# Designing a nanobody against a Desulfovibrio carrier domain-containing protein

Target, a carrier domain-containing protein from Desulfovibrio: MQHNEFIDIFKDVIQSDSDIAMDSTLEGIEEWDSMAMMALIAYFDVKLGITVTFDQLHALKCVRDVALLVPGFEA

Starting nanobody, numbered sequentially: QVQLQESGGGLVQAGGSLRLSCAGSGRTDSLSIMAWFRQAPGKEREFVSSIILGEGSAVYRDSVKGRFTIARDNAANAVYLQMNSLKPEDTAVYYCAAIDLVRRKNYWGQGTQVTVSS

A model of the two together, with the target as the first chain:
């Protein structure tokens, strides 16, 4: 999965129109909240077949940290 | 539209048990995940547990693992939270949440109070 592909998915799942890059801090994204993290948990399980916990997501700092959870993500 | 209604809250002594229910009504056929959150006075709302409605995969915050169990009702439009070995720090308003990834919709219930006395 390439960088632009991940960014598009990420913005869609958290329902954000913000200008987001891999180095964007999660805390700086207005839509990054408990519901966004739950939506990612659902997406990872339903679409990617992986289990991610809320505590894992809550501990992350930037968008790249989330991307690195995706199997086959290309750095 | 989806409406979520929590029930089963109350007052219980430490070490006791409660079972919370969250019933969904309306267009619930494409809900992807349901979850429980909680909020104590003066604190931020925190995740408790979630369940993927298709395959039933469950996730828990570490502090409730082994004490709380999330499960689906056979009706598929409801989830339960079985809370055992309750502690005073579990005292909070418990909120049900649901996400429909297909319709891009998120829903909250109105909350049910759980109070654990020593």
């Amino acid at each position: 999965m390439q960088h632009n592909e991940f960014i598009d998915i990420f913005k869609d799942v958290i329902q954000s129109d913000s200008d987001i890059a891999m180095d964007s801090t999660l805390e700086g994204i207005e839509e990054w909240d408990s519901m966004a993290m739950m939506a990612l948990i659902a997406y990872f399980d339903v679409k990617l077949g992986i289990t991610v916990t809320f505590d894992q997501l809550h501990a992350l700092k930037c968008v790249r940290d989330v991307a690195l959870l995706v199997p086959g993500f290309e750095a | 539209q989806v409406q979520l209604q929590e029930s089963g809250g109350g007052l219980v002594q430490a070490g006791g048990s409660l079972r919370l229910s969250c019933a969904g009504s309306g267009r619930t056929d494409s809900l992807s995940i349901m979850a429980w959150f909680r909020q104590a006075p003066g604190k931020e709302r925190e995740f408790v547990s979630s369940i993927i409605l298709g395959e039933g995969s469950a996730v828990y915050r570490d502090s409730v693992k082994g004490r709380f169990t999330i499960a689906r009702d056979n009706a598929a439009n409801a989830v339960y939270l079985q809370m055992n070995s309750l502690k005073p720090e579990d005292t909070a308003v418990y909120y049900c949440a649901a996400i429909d990834l297909v319709r891009r919709k998120n829903y909250w219930g109105q909350g049910t109070q759980v109070t654990v006395s020593s």

All structures and binding outcomes here come from computation, not measurement.

## Step 1: I to W at position 33

Q: Does I to W at position 33 in CDR1 leave predicted binding better or worse?

A: Far worse. I33 packs against target M38 and A42, while W33 yields no reliable pose. The large ring probably does not fit.

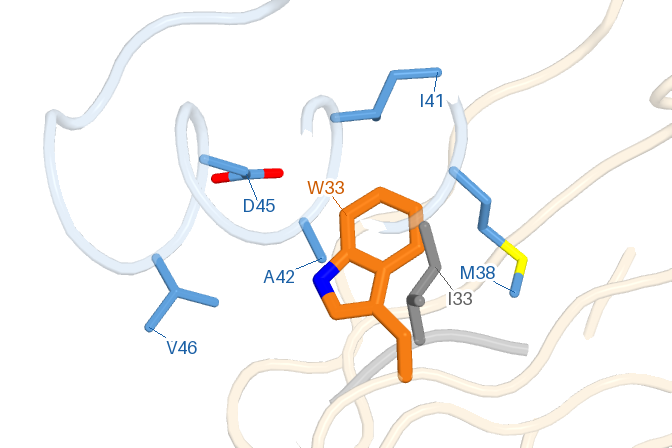
I to W at position 33 near target M38 and A42, with the old side chain gray, the new orange and target residues blue. Dashes in these pictures mark polar contacts in a single prediction; the text counts only contacts that most of the models share.

## Step 2: V to L at position 59

Q: With V to L at position 59 in CDR2 as the only difference, would predicted binding stay the same?

A: No, it increases, and the change is kept. Both residues touch target T53, and binder I52 loses target A42. The longer leucine may fit more snugly, though the contacts do not show why.

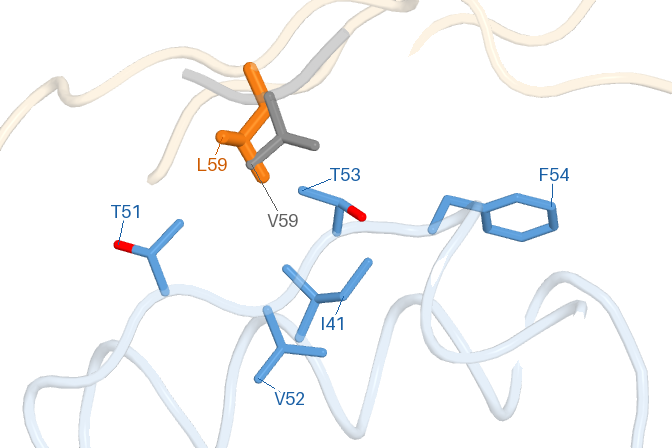
V to L at position 59 near target T53 and F54.

## Step 3: I to H at position 52, L to F at position 101

Q: After I to H at position 52 (CDR2) and L to F at position 101 (CDR3), is the nanobody predicted to attach better?

A: No, much less well. Position 52 moves from target D45 to V46, and position 101 trades target A42 and Y43 for A39. New contacts elsewhere with target M35 and Q15 apparently cannot compensate. Either change could be responsible.

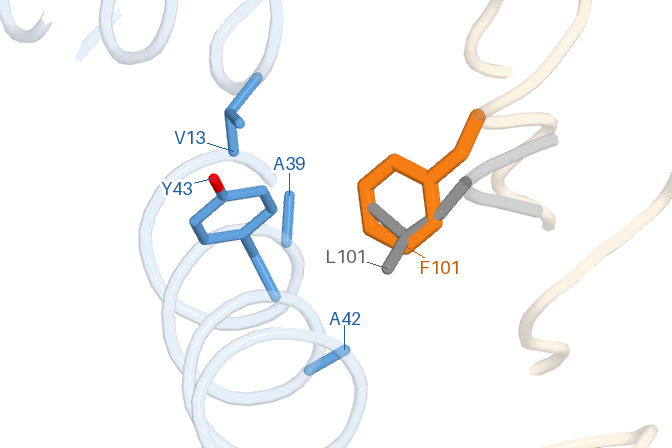
L to F at position 101 near target A39, A42 and Y43.

## Step 4: A to L at position 35, L to M at position 101

Q: With A to L at position 35 (CDR1) and L to M at position 101, would the modelled grip be firmer?

A: No, far weaker. Binder A35 touches target M38 and L101 touches target A42 and Y43, but the variant finds no dependable pose. Leucine may crowd M38, though the two effects cannot be separated.

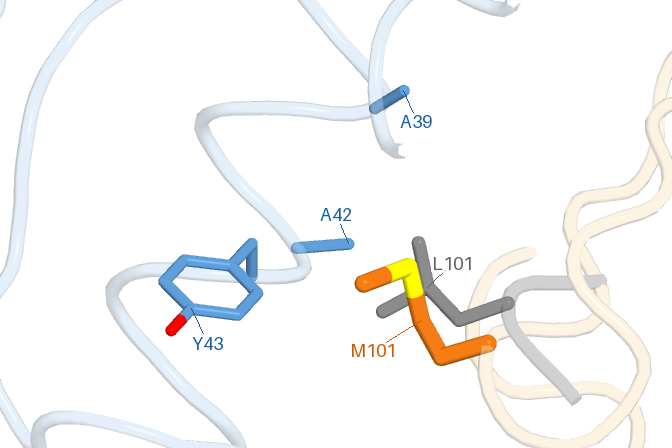
L to M at position 101 near target A39, A42 and Y43.

## Step 5: R to K at position 104, N to V at position 106

Q: Are R to K at position 104 and N to V at position 106, both in CDR3, a predicted gain, loss or neutral?

A: A large loss. R104 forms a salt bridge with target D12 and a backbone hydrogen bond with Q15, while N106 rests on target M35. The variant's placement is uncertain. Lysine keeps the charge but may lack the reach, or valine may be responsible.

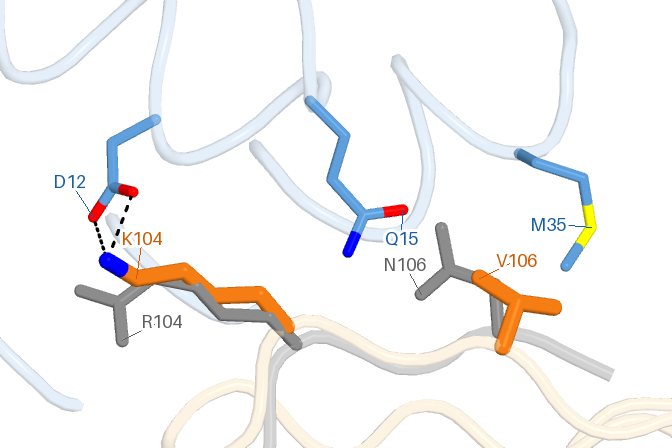
R to K at position 104 and N to V at position 106 near target D12, Q15 and M35.

## Step 6: L to N at position 101, N to E at position 106

Q: Do L to N at position 101 and N to E at position 106 make predicted binding better or worse?

A: Far worse, with a different pose. N101 meets target M35 instead of A42 and Y43. E106 leaves M35, hydrogen-bonds to target S34 and H58, and touches F54. These bonds apparently cannot replace the original packing.

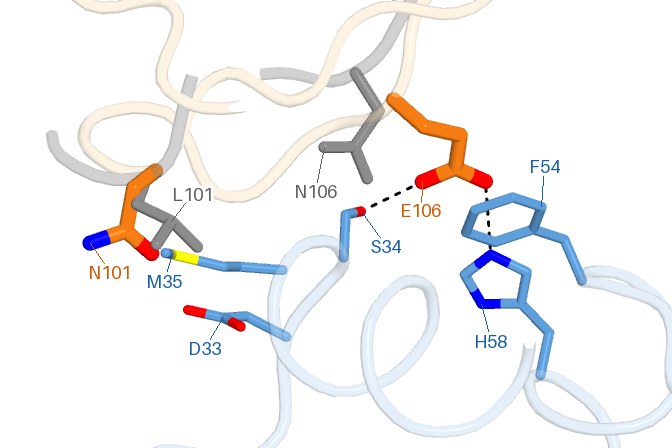
L to N at position 101 and N to E at position 106 near target S34, M35 and H58, with the old binder laid onto the new pose.

## Step 7: N to M at position 106

Q: Would N to M at position 106 alone leave predicted binding unchanged?

A: No, it falls sharply. M106 keeps target M35 and adds S34, but the pose shifts. Despite new contacts, including a salt bridge from binder R61 to target D55, binder I33, F37 and I99 lose target A42, M38 and A39 respectively. That central packing probably matters more.

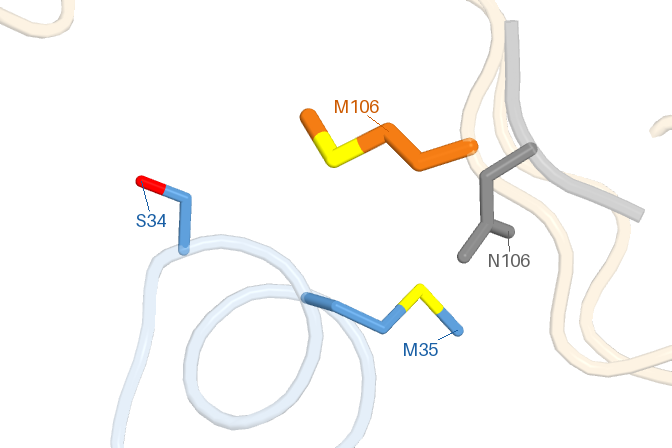
N to M at position 106 near target S34 and M35, with the old binder laid onto the new pose.

## Step 8: S to I at position 50

Q: After S to I at position 50 in CDR2, is attachment expected to improve?

A: No, it is much poorer. S50 only grazes target M38, and I50 gives no trustworthy pose. There may be little room here.

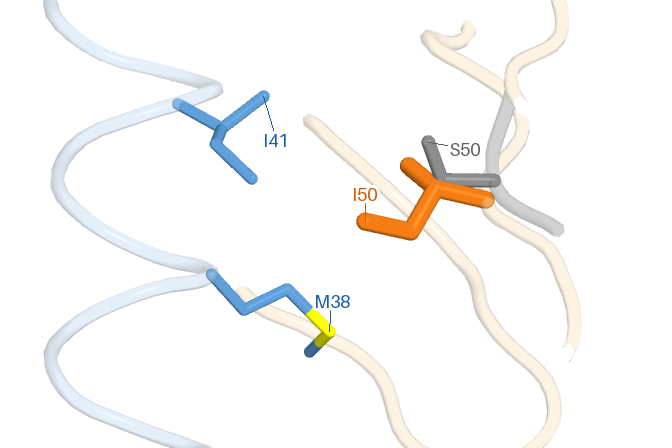
S to I at position 50 near target M38 and I41.

## Step 9: S to T at position 50

Q: Would S to T at position 50 give a firmer predicted hold?

A: No, a far weaker one. T50 packs against target M38, but binder F37 loses target F54. As with isoleucine, a larger, branched side chain seems to disturb the fit.

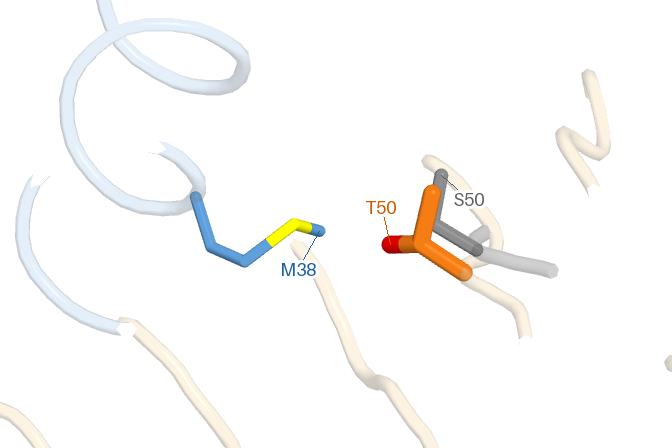
S to T at position 50 near target M38.

## Step 10: I to R at position 52, L to F at position 101

Q: Do I to R at position 52 and L to F at position 101 count as a predicted gain, loss or neutral?

A: A large loss. I52 touches target D45 and L101 touches target A42 and Y43. Arginine could in principle pair with D45, yet no convincing pose emerges. Neither change can be singled out.

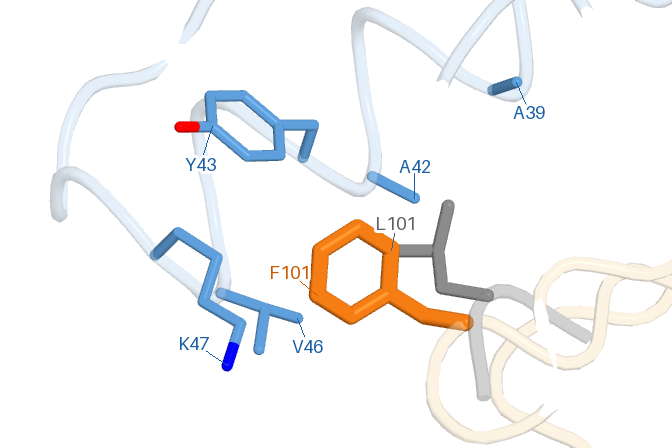
L to F at position 101 near target A42 and Y43.

## Step 11: I to Y at position 52

Q: Does I to Y at position 52 leave modelled binding better or worse?

A: Far worse. I52 lies against target D45, while Y52 gives no reliable pose. Together with the histidine and arginine variants, this suggests that bulkier, more polar residues fit poorly.

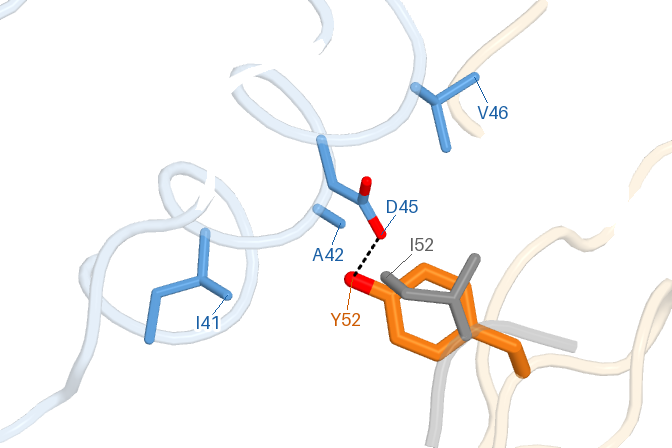
I to Y at position 52 near target A42, D45 and V46.

## Step 12: S to T at position 32, Y to S at position 107

Q: With S to T at position 32 (CDR1) and Y to S at position 107 (CDR3), would predicted binding stay the same?

A: No, it increases, and both changes join the best design so far. S32 only brushes target A42, whereas T32 packs against A42 and V46. Position 107 skims target M35 either way. Threonine's extra methyl plausibly suits this nonpolar patch, but neither change is tested alone.

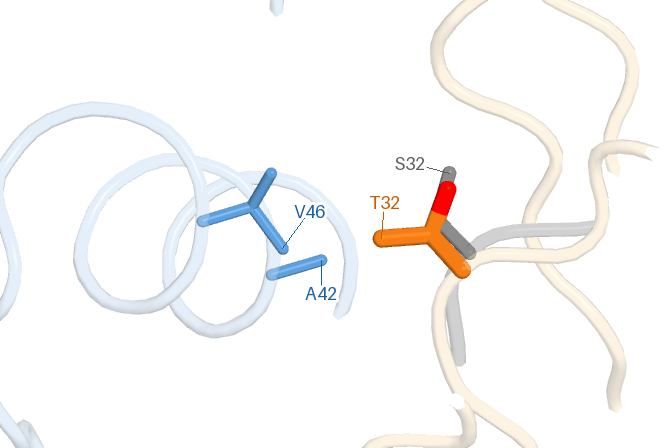
S to T at position 32 near target A42 and V46.

## Step 13: L to P at position 59

Q: After L to P at position 59, is the nanobody predicted to attach better?

A: No, less well than the best design so far. L59 touches target T53, while P59 makes no lasting contact, probably because it is too short or distorts the backbone. The like charges of binder D62 and target D55 separate, without rescuing the design.

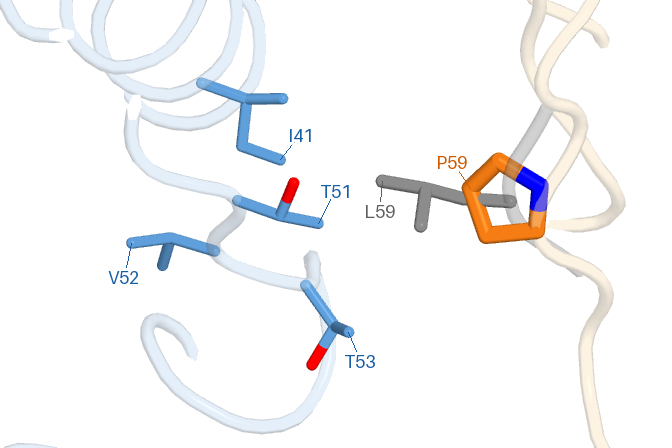
L to P at position 59 near target T53.

## Step 14: I to K at position 99

Q: With I to K at position 99 in CDR3, would the computed grip be firmer?

A: No, far weaker. I99 nestles among target M35, M38 and A39, while K99 yields no dependable pose. Burying a charge in this nonpolar patch is probably costly.

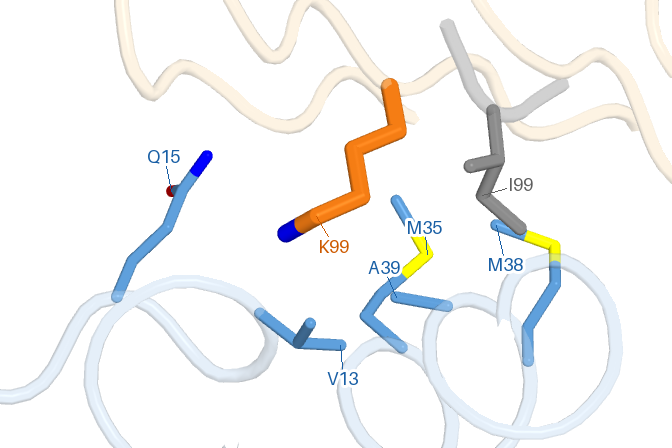
I to K at position 99 near target M35, M38 and A39.

## Step 15: I to L at position 33

Q: Is I to L at position 33 a predicted gain, loss or neutral?

A: A gain, and it is kept. L33 retains target M38 and A42, although binder A35 loses M38. The contacts do not explain the gain, but leucine may offer a better shape without tryptophan's bulk.

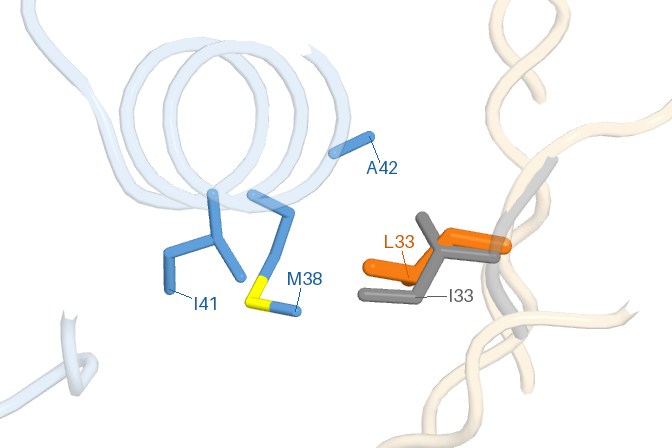
I to L at position 33 near target M38, I41 and A42.

## Step 16: I to V at position 99

Q: Does I to V at position 99 leave predicted binding better or worse?

A: Neither; it looks about equal, so I99 stays. V99 keeps target M38 and A39 but loses M35, while binder L33 gains target I41. A slightly smaller nonpolar residue seems tolerated.

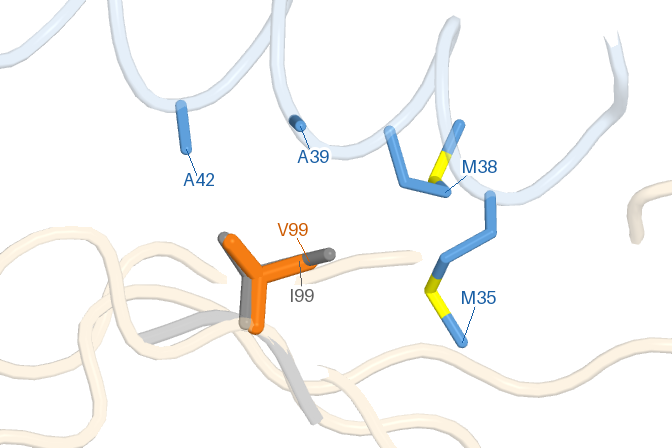
I to V at position 99 near target M35, M38 and A39.

## The final design

The best design overall comes from step 15 and carries T32, L33, L59 and S107. It has a confidently modelled interface and is predicted to bind far better than the start.

Final sequence: QVQLQESGGGLVQAGGSLRLSCAGSGRTDSLTLMAWFRQAPGKEREFVSSIILGEGSALYRDSVKGRFTIARDNAANAVYLQMNSLKPEDTAVYYCAAIDLVRRKNSWGQGTQVTVSS

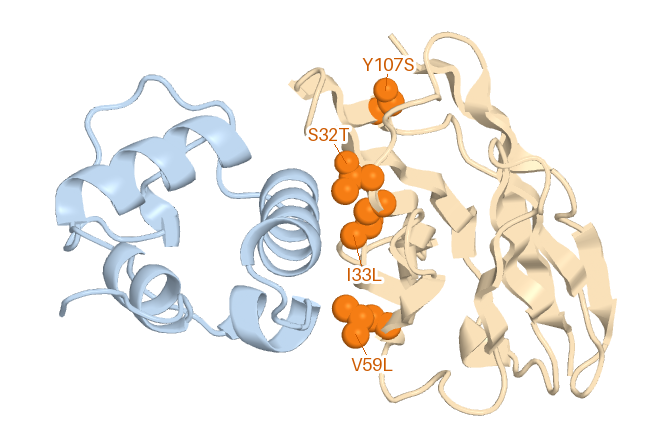
The final complex, with the target pale blue, the binder pale orange and side chains that differ from the start as orange spheres.

## What this target wants

The predictions favor close nonpolar packing on the target's helical surface around M35, M38, A39 and A42. Binder L33, I99 and L101 cover this patch, with valine also tolerated at 99. Framework F37, F47 and W108, never varied, together cover target S34, M35, M38 and F54.

Around this core, the predictions favor binder T32 against target A42 and V46, L59 against T53, and I52 against D45. They also favor keeping the small S50, N106 beside target M35, and R104 paired with target D12. The evidence for T32, L101 and R104 comes only from paired changes.

The predictions disfavor large rings at binder positions 33 and 52, branched residues at 50, proline at 59, lysine at 99 and methionine at 106. Extra contacts seem of little use when they displace the central packing.